The target was a type II toxin-antitoxin system RelE/ParE family toxin from Chryseobacterium, possibly a single domain of it.

Target sequence: MQERQAVVISEDVLDYLAELSYVLFKNGYFDYFENALNYVDDIYNDIFRYIYIAKRIKVHAKHRDFGDFYFVIKTNRRTAWHIYFIEKDKIYYITKILNNHLETARFLNM

Starting nanobody (VHH), numbered sequentially along the chain: DVQLVESGGGLVQPGGSLRLSCAASESIGRFFSVAWYRQGPGEQRELVAVINVIGITYYADSVKGRFTISRDNAKNMVYLLMSNLRPEDTAVYYCNRASKNPWGQGTQVTVSS

In silico complex, binder last:
């Protein structure tokens, strides 16, 4: 039996996720707050699932402050979330989250 | 699927307090947001309070400063502490996984002299 490495989500990513459902609802991406909540809950849970099985992609040198690798969680046909991480001392650290439409957009990052 | 069961409702005078409880039936290893809703007579079900997977809370404007949602992960419980209750808080209260089926039976809260 092999033990899976622990996953630690950084405070910056936690803060982002904490606000994300409200921001998505307030800005009209969902008609009902419940749908925004479910959307963010799914991303949160998928981080813990996908880090062990998803294709990891090496982060470009110019973005090394995001992390060493990332993987992608697709939530619909047009939206994919990039989950950045580092591996240190047998722990995965989730360091940044961005979506493919809003890498530079401010309102989803708050 | 996780079943959520509401309890703790009752009859209380205006200005009083109640604490509602939301218990998970069996499945406890899943992380999800939990919300309290209420439905008054002839009204649509409305969102009252949310605690998300990270523990951040959100409240309807009508209950801010009076209601507090909290979570005890060790007991798989979510609570709604209702203070300074008013007659307009009278409703059946439900806890749910962000408006997902199935819904519980709810717990009646009646605020009356």
């Amino acid at each position: 039996m092999q033990e899976r490495q622990a996953v630690v989500i950084s405070e910056d990513v936690l803060d982002y996720l904490a606000e994300l459902s409200y921001v998505l609802f307030k800005n009209g991406y969902f008609d009902y707050f419940e749908n925004a909540l479910n959307y963010v809950d799914d991303i949160y849970n998928d981080i813990f699932r996908y880090i062990y099985i998803a294709k990891r992609i090496k982060v470009h040198a110019k973005h090394r402050d995001f992390g060493d690798f990332y993987f992608v969680i697709k939530t619909n046909r047009r939206t994919a979330w990039h989950i950045y991480f580092i591996e240190k001392d047998k722990i995965y650290y989730i360091t940044k989250i961005l979506n493919n439409h809003l890498e530079t957009a401010r309102f989803l990052n708050m | 699927d996780v079943q959520l069961v509401e309890s703790g409702g009752g009859l209380v005078q205006p200005g009083g307090s109640l604490r509602l409880s939301c218990a998970a039936s069996e499945s406890i290893g899943r992380f999800f947001s939990v919300a309290w809703y209420r439905q008054g007579p002839g009204e649509q079900r409305e969102l009252v309070a949310v605690i998300n997977v990270i523990g951040i809370t959100y409240y309807a404007d009508s209950v801010k400063g009076r209601f507090t949602i909290s979570r005890d992960n060790a007991k798989n419980m979510v609570y709604l502490l209702m203070s300074n209750l008013r007659p307009e808080d009278t409703a059946v209260y439900y806890c749910n996984r962000a408006s997902k089926n199935p819904w519980g039976q709810g717990t009646q809260v009646t605020v009356s002299s």

All structures and effects on binding come from computational prediction, and none was measured.

Due to N52L in the binder's CDR2, the interaction was predicted to be undermined. N52 had only grazed target A18, and with leucine there the binder could not be placed reliably. So faint a contact did not explain the loss, and the starting design was kept.

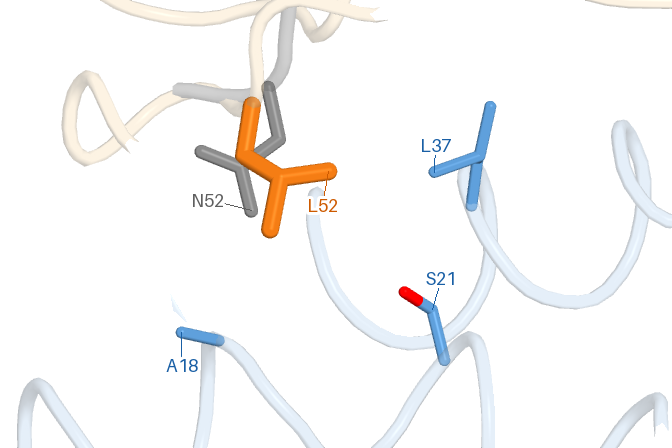
N52L near target A18, S21 and L37, with the old side chain in gray, the new one in orange and target residues in blue. In every panel, a dashed line is a polar contact in that particular model; the discussion ignores those that don't recur across predictions.

Following F32L in CDR1, the complex showed improved predicted binding, and this variant became the best design so far. F32 had hardly reached target D41, whereas L32 settled against target L17, A18, V40 and Y44 as the binder shifted position. The smaller, more flexible leucine probably fitted this hydrophobic patch where the ring could not.

The shift cost the hydrogen bonds from binder F31 to target N45 and from binder S33 to target D41. In exchange, binder N52 hydrogen-bonded to the backbone of target A18, binder A98 met target D41, and binder K100 formed a salt bridge with target D42.

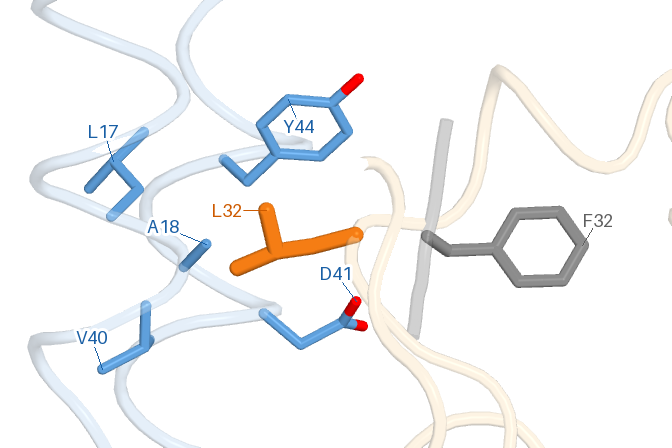
F32L with the two binders superimposed, showing target L17, A18, V40, D41 and Y44.

The computed guess was that F31R, next door in CDR1, greatly weakened binding. F31 had made only glancing contact with target Y44, and the arginine variant had no dependable placement. The ring may have supported the loop's shape, which the contacts alone could not show. F31 stayed.

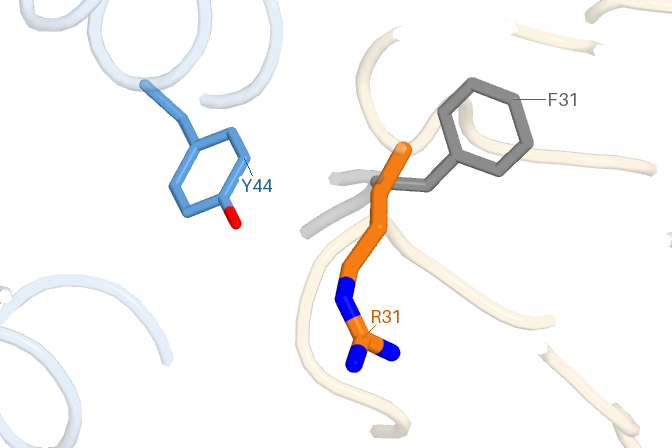
F31R beside target Y44.

With R97N in CDR3, the modelled interaction was undermined, so the mutation was dropped. R97 had lain just within reach of target D41 and N45, and with asparagine the binder's position became uncertain. Removing a positive charge near an acidic surface may have mattered even without a salt bridge.

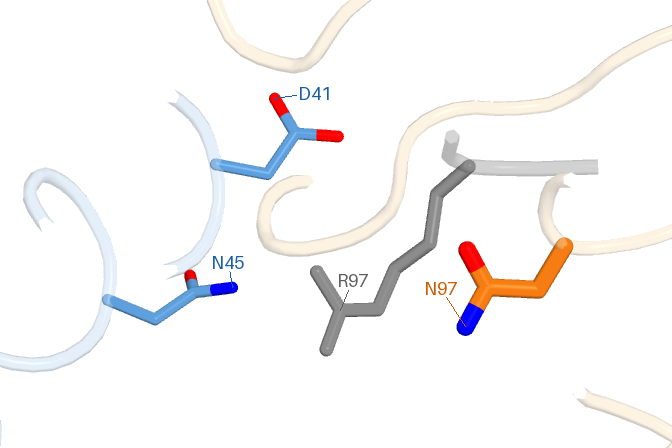
R97N near target D41 and N45.

Following K100R in CDR3, predicted binding improved greatly, making F32L+K100R the best design so far. K100 had formed a salt bridge with target D42. R100 paired with both D41 and D42 and hydrogen-bonded to the D41 backbone, although binder A98 lost contact with target L37. Arginine's broad guanidinium group can donate hydrogen bonds in several directions, which probably suited the adjacent aspartates better than lysine's single amino group.

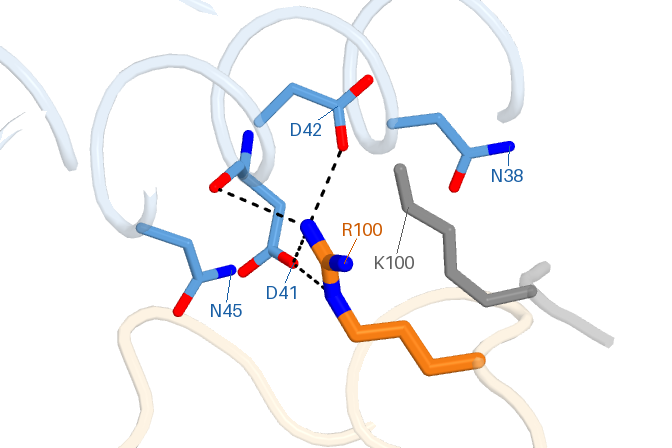
K100R with target N38, D41, D42 and N45.

My guess from the prediction was that V50Y in CDR2 weakened binding sharply. Tyrosine rested against target F33 and L37, just as valine had. The variant even added a contact from binder I54 to target D15 and a backbone hydrogen bond from binder S99 to target N38. The contacts therefore did not account for the drop, though the larger side chain may have crowded the site. V50 was retained.

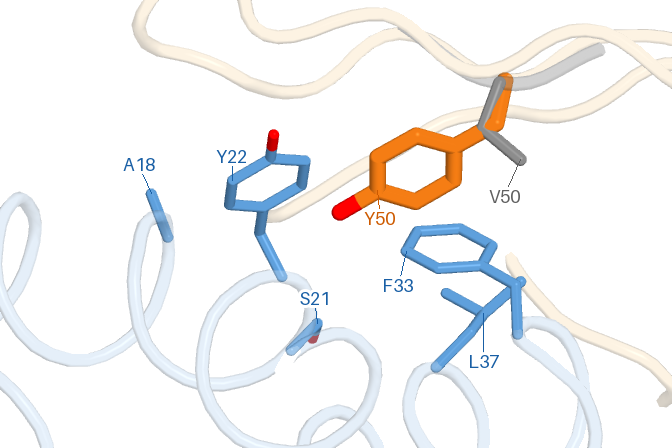
V50Y among target A18, S21, Y22, F33 and L37.

After I56T in CDR2, the predicted interaction was essentially undisturbed. Like isoleucine, threonine lay against target Y22, and it added a hydrogen bond to target E19 and a backbone one to Y22. Elsewhere, binder L32, N52 and I54 gained contacts with target L14, E19 and D15, respectively. The new hydrogen bonds may only have replaced ones made with water, and the mutation was not carried forward.

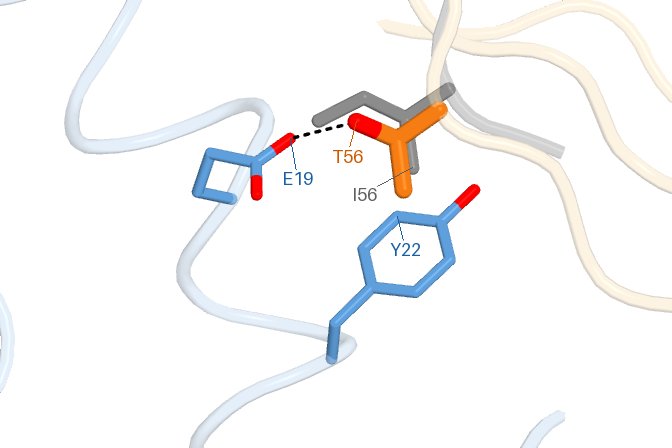
I56T beside target E19 and Y22.

Following A98S in CDR3, the complex showed about the same computed binding. Serine sat against target D41 as alanine had. Binder S99 gained contact with target E34 and hydrogen bonds to target N38, but binder R100 lost its salt bridge to D41. These changes may have cancelled out, and A98 was kept.

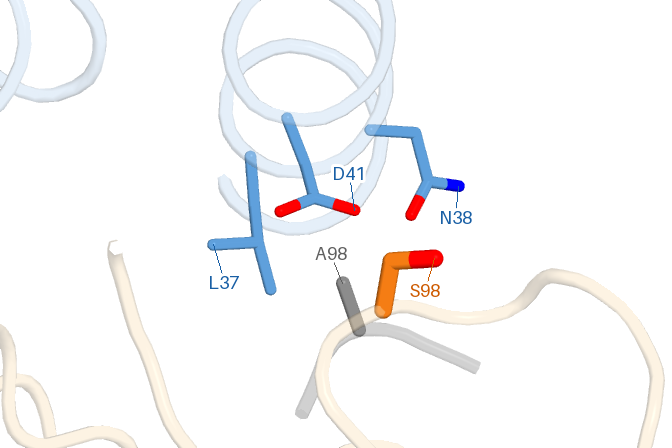
A98S with target L37, N38 and D41.

The computed guess for A98Q was much weaker binding. Alanine had fitted against target D41, while the glutamine variant could not be docked with any certainty and was set aside. Since serine had been tolerated, length seemed a likelier problem than polarity at this close approach to the target helix.

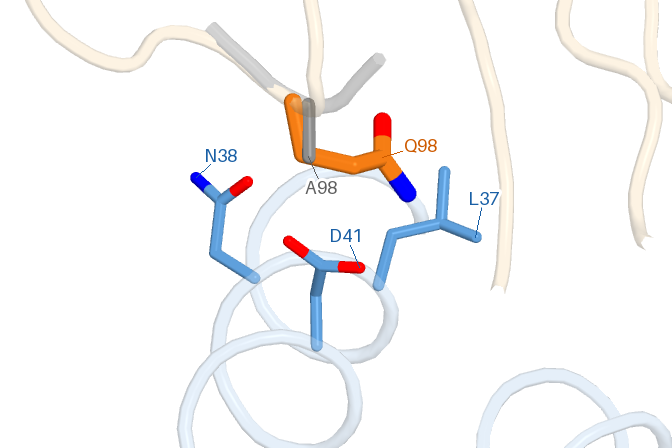
A98Q near target L37, N38 and D41.

Due to N52L, now made on F32L+K100R, the predicted interaction was again undermined. Here N52 had both rested on target A18 and hydrogen-bonded to its backbone. Leucine kept the A18 contact and reached target F33, but could not make that bond. Binder L32 also gained target L14, and binder I54 gained target D15 and E19. The extra packing apparently did not repay the lost hydrogen bond, so the best design so far was unchanged.

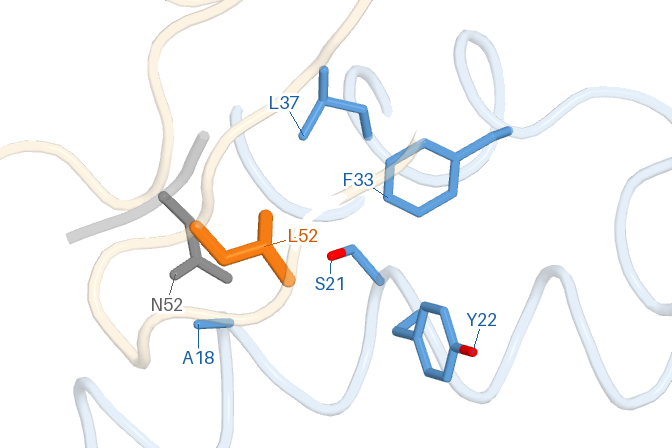
N52L among target A18, S21, Y22, F33 and L37.

Following L32F, which restored the original CDR1 residue, modelled binding was severely impaired. Leucine had nestled among target L17, A18, V40 and Y44, and with phenylalanine no reliable binding arrangement emerged. This supported the idea that the ring fitted the patch poorly, even with R100 present. L32 stayed.

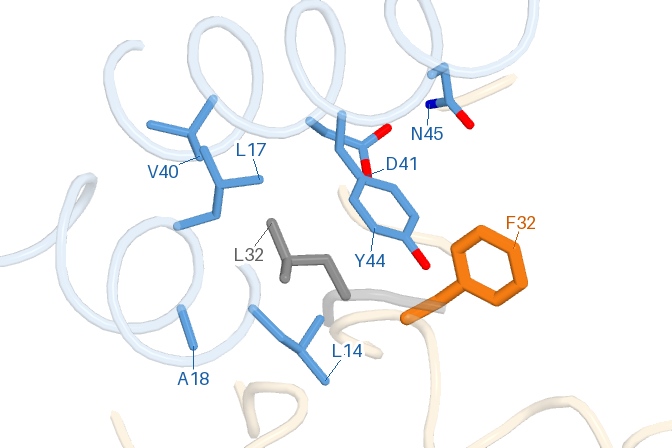
L32F superimposed on the earlier complex, showing target L14, L17, A18, V40, D41, Y44 and N45.

My guess from the modelling was that V50I in CDR2 greatly weakened binding. Valine had lain against target F33 and L37, yet one added methylene group left the binder without a trustworthy placement. Together with the tyrosine result, this suggested there was little room beyond valine, which was kept.

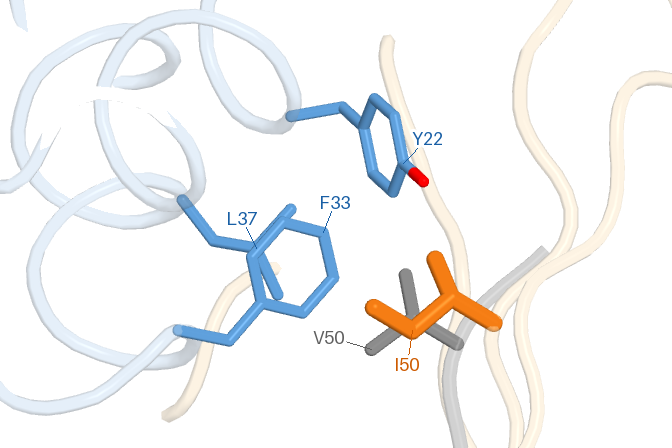
V50I near target Y22, F33 and L37.

Due to N52F in CDR2, the interaction was predicted to be reinforced, and this variant became the best design so far. Phenylalanine gave up asparagine's hydrogen bond to the backbone of target A18 but spanned target A18, F33 and L37. Leucine had not reached L37, so the ring's wider hydrophobic coverage may have been what made the trade worthwhile.

Around it, binder L47 in the framework gained target F33, binder I54 gained target E11, and binder A98 regained target L37. Binder L32 and I54 both left target A18, and binder S99 lost a hydrogen bond to target E34.

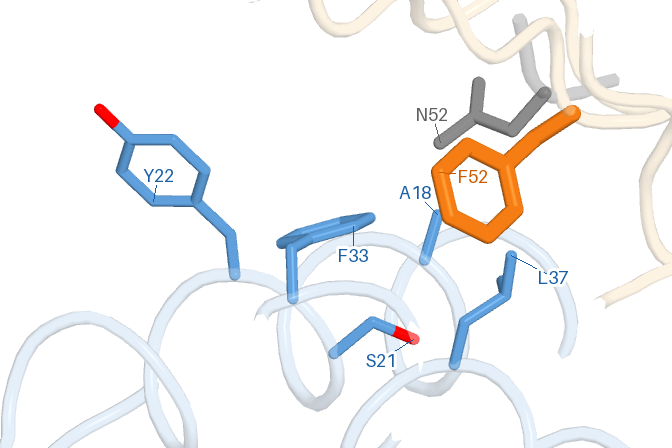
N52F among target A18, S21, Y22, F33 and L37.

Following L32E in CDR1, the complex showed badly impaired predicted binding. Leucine had been tucked against target L17, V40 and Y44, and the glutamate variant found no credible position. Burying a negative charge in this hydrophobic patch, close to target D41, would probably have been costly. L32 was retained.

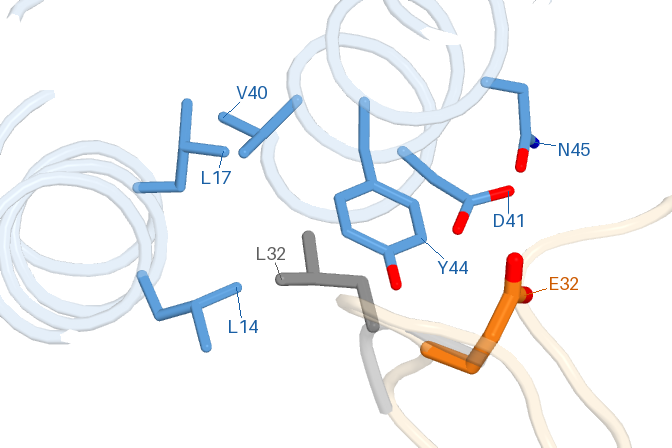
L32E superimposed on the earlier complex, showing target L14, L17, V40, D41, Y44 and N45.

The computed guess was that G29N in CDR1 left binding about unchanged. Glycine and asparagine each only brushed target Y44, so the position seemed too peripheral for this swap to matter. The mutation was not adopted.

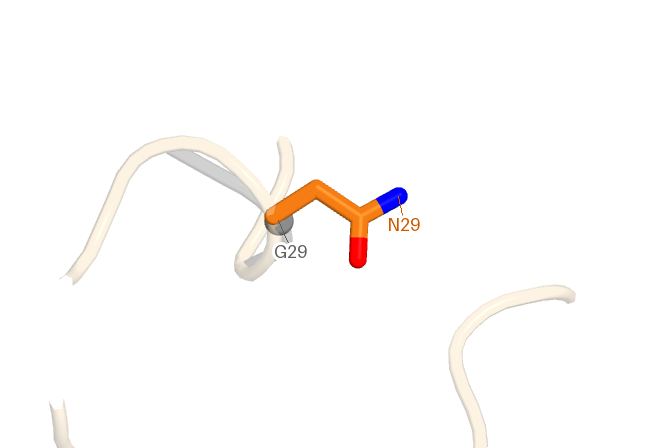
G29N, with no target residue close enough to be drawn.

Due to F52P in CDR2, the modelled interaction was strongly undermined. Proline lost the ring's contacts with target F33 and L37 and scarcely met target A18, although binder S99 recovered its hydrogen bond to target E34. Proline offered neither phenylalanine's reach nor asparagine's hydrogen bond, and may also have distorted the loop. F52 stayed.

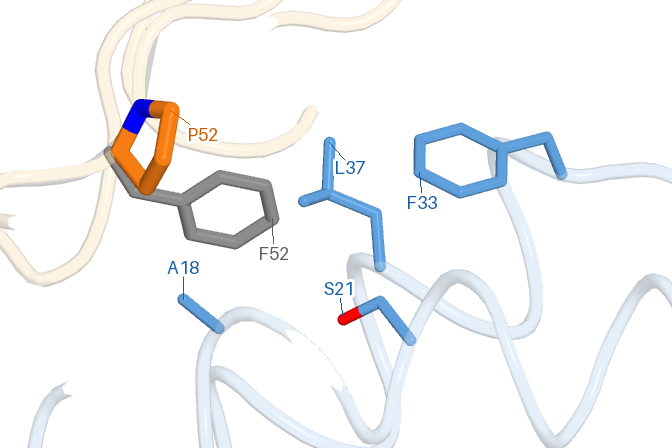
F52P near target A18, S21, F33 and L37.

The best design overall was F32L+N52F+K100R, with a confidently modelled interface and much better predicted binding than the starting nanobody.

Final sequence: DVQLVESGGGLVQPGGSLRLSCAASESIGRFLSVAWYRQGPGEQRELVAVIFVIGITYYADSVKGRFTISRDNAKNMVYLLMSNLRPEDTAVYYCNRASRNPWGQGTQVTVSS

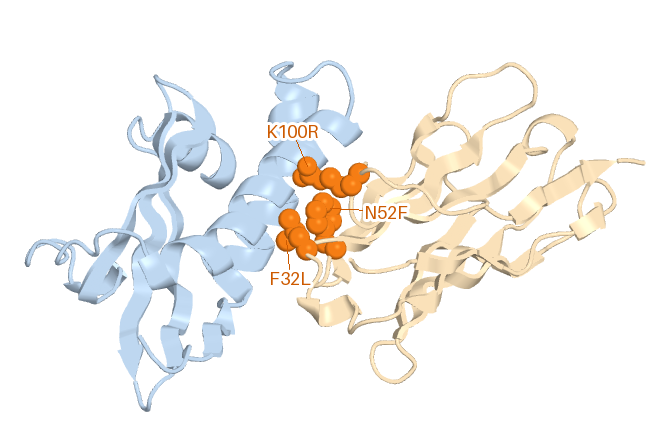
The whole final complex, with the target in pale blue, the binder in pale orange and the side chains that differ from the start as orange spheres.

On this helical face of the target, the predictions favored closely fitted hydrophobic side chains alongside a positive charge. Binder position 32 did best with leucine against target L17, V40 and Y44. Position 52 did best with phenylalanine across target A18, F33 and L37, with compact valine at 50 sharing F33 and L37. At 100, arginine was favored over lysine for pairing with target D41 and D42, while nearby position 98 suited a small residue, alanine or serine. Binder F31 and R97 appeared worth keeping despite their faint contacts, whereas positions 29 and 56 tolerated the polar replacements tried.

The predictions disfavored phenylalanine or glutamate at 32, leucine or proline at 52, larger side chains at 50 and glutamine at 98. Added contacts alone were a poor guide, since several variants gained them with no improvement in predicted binding.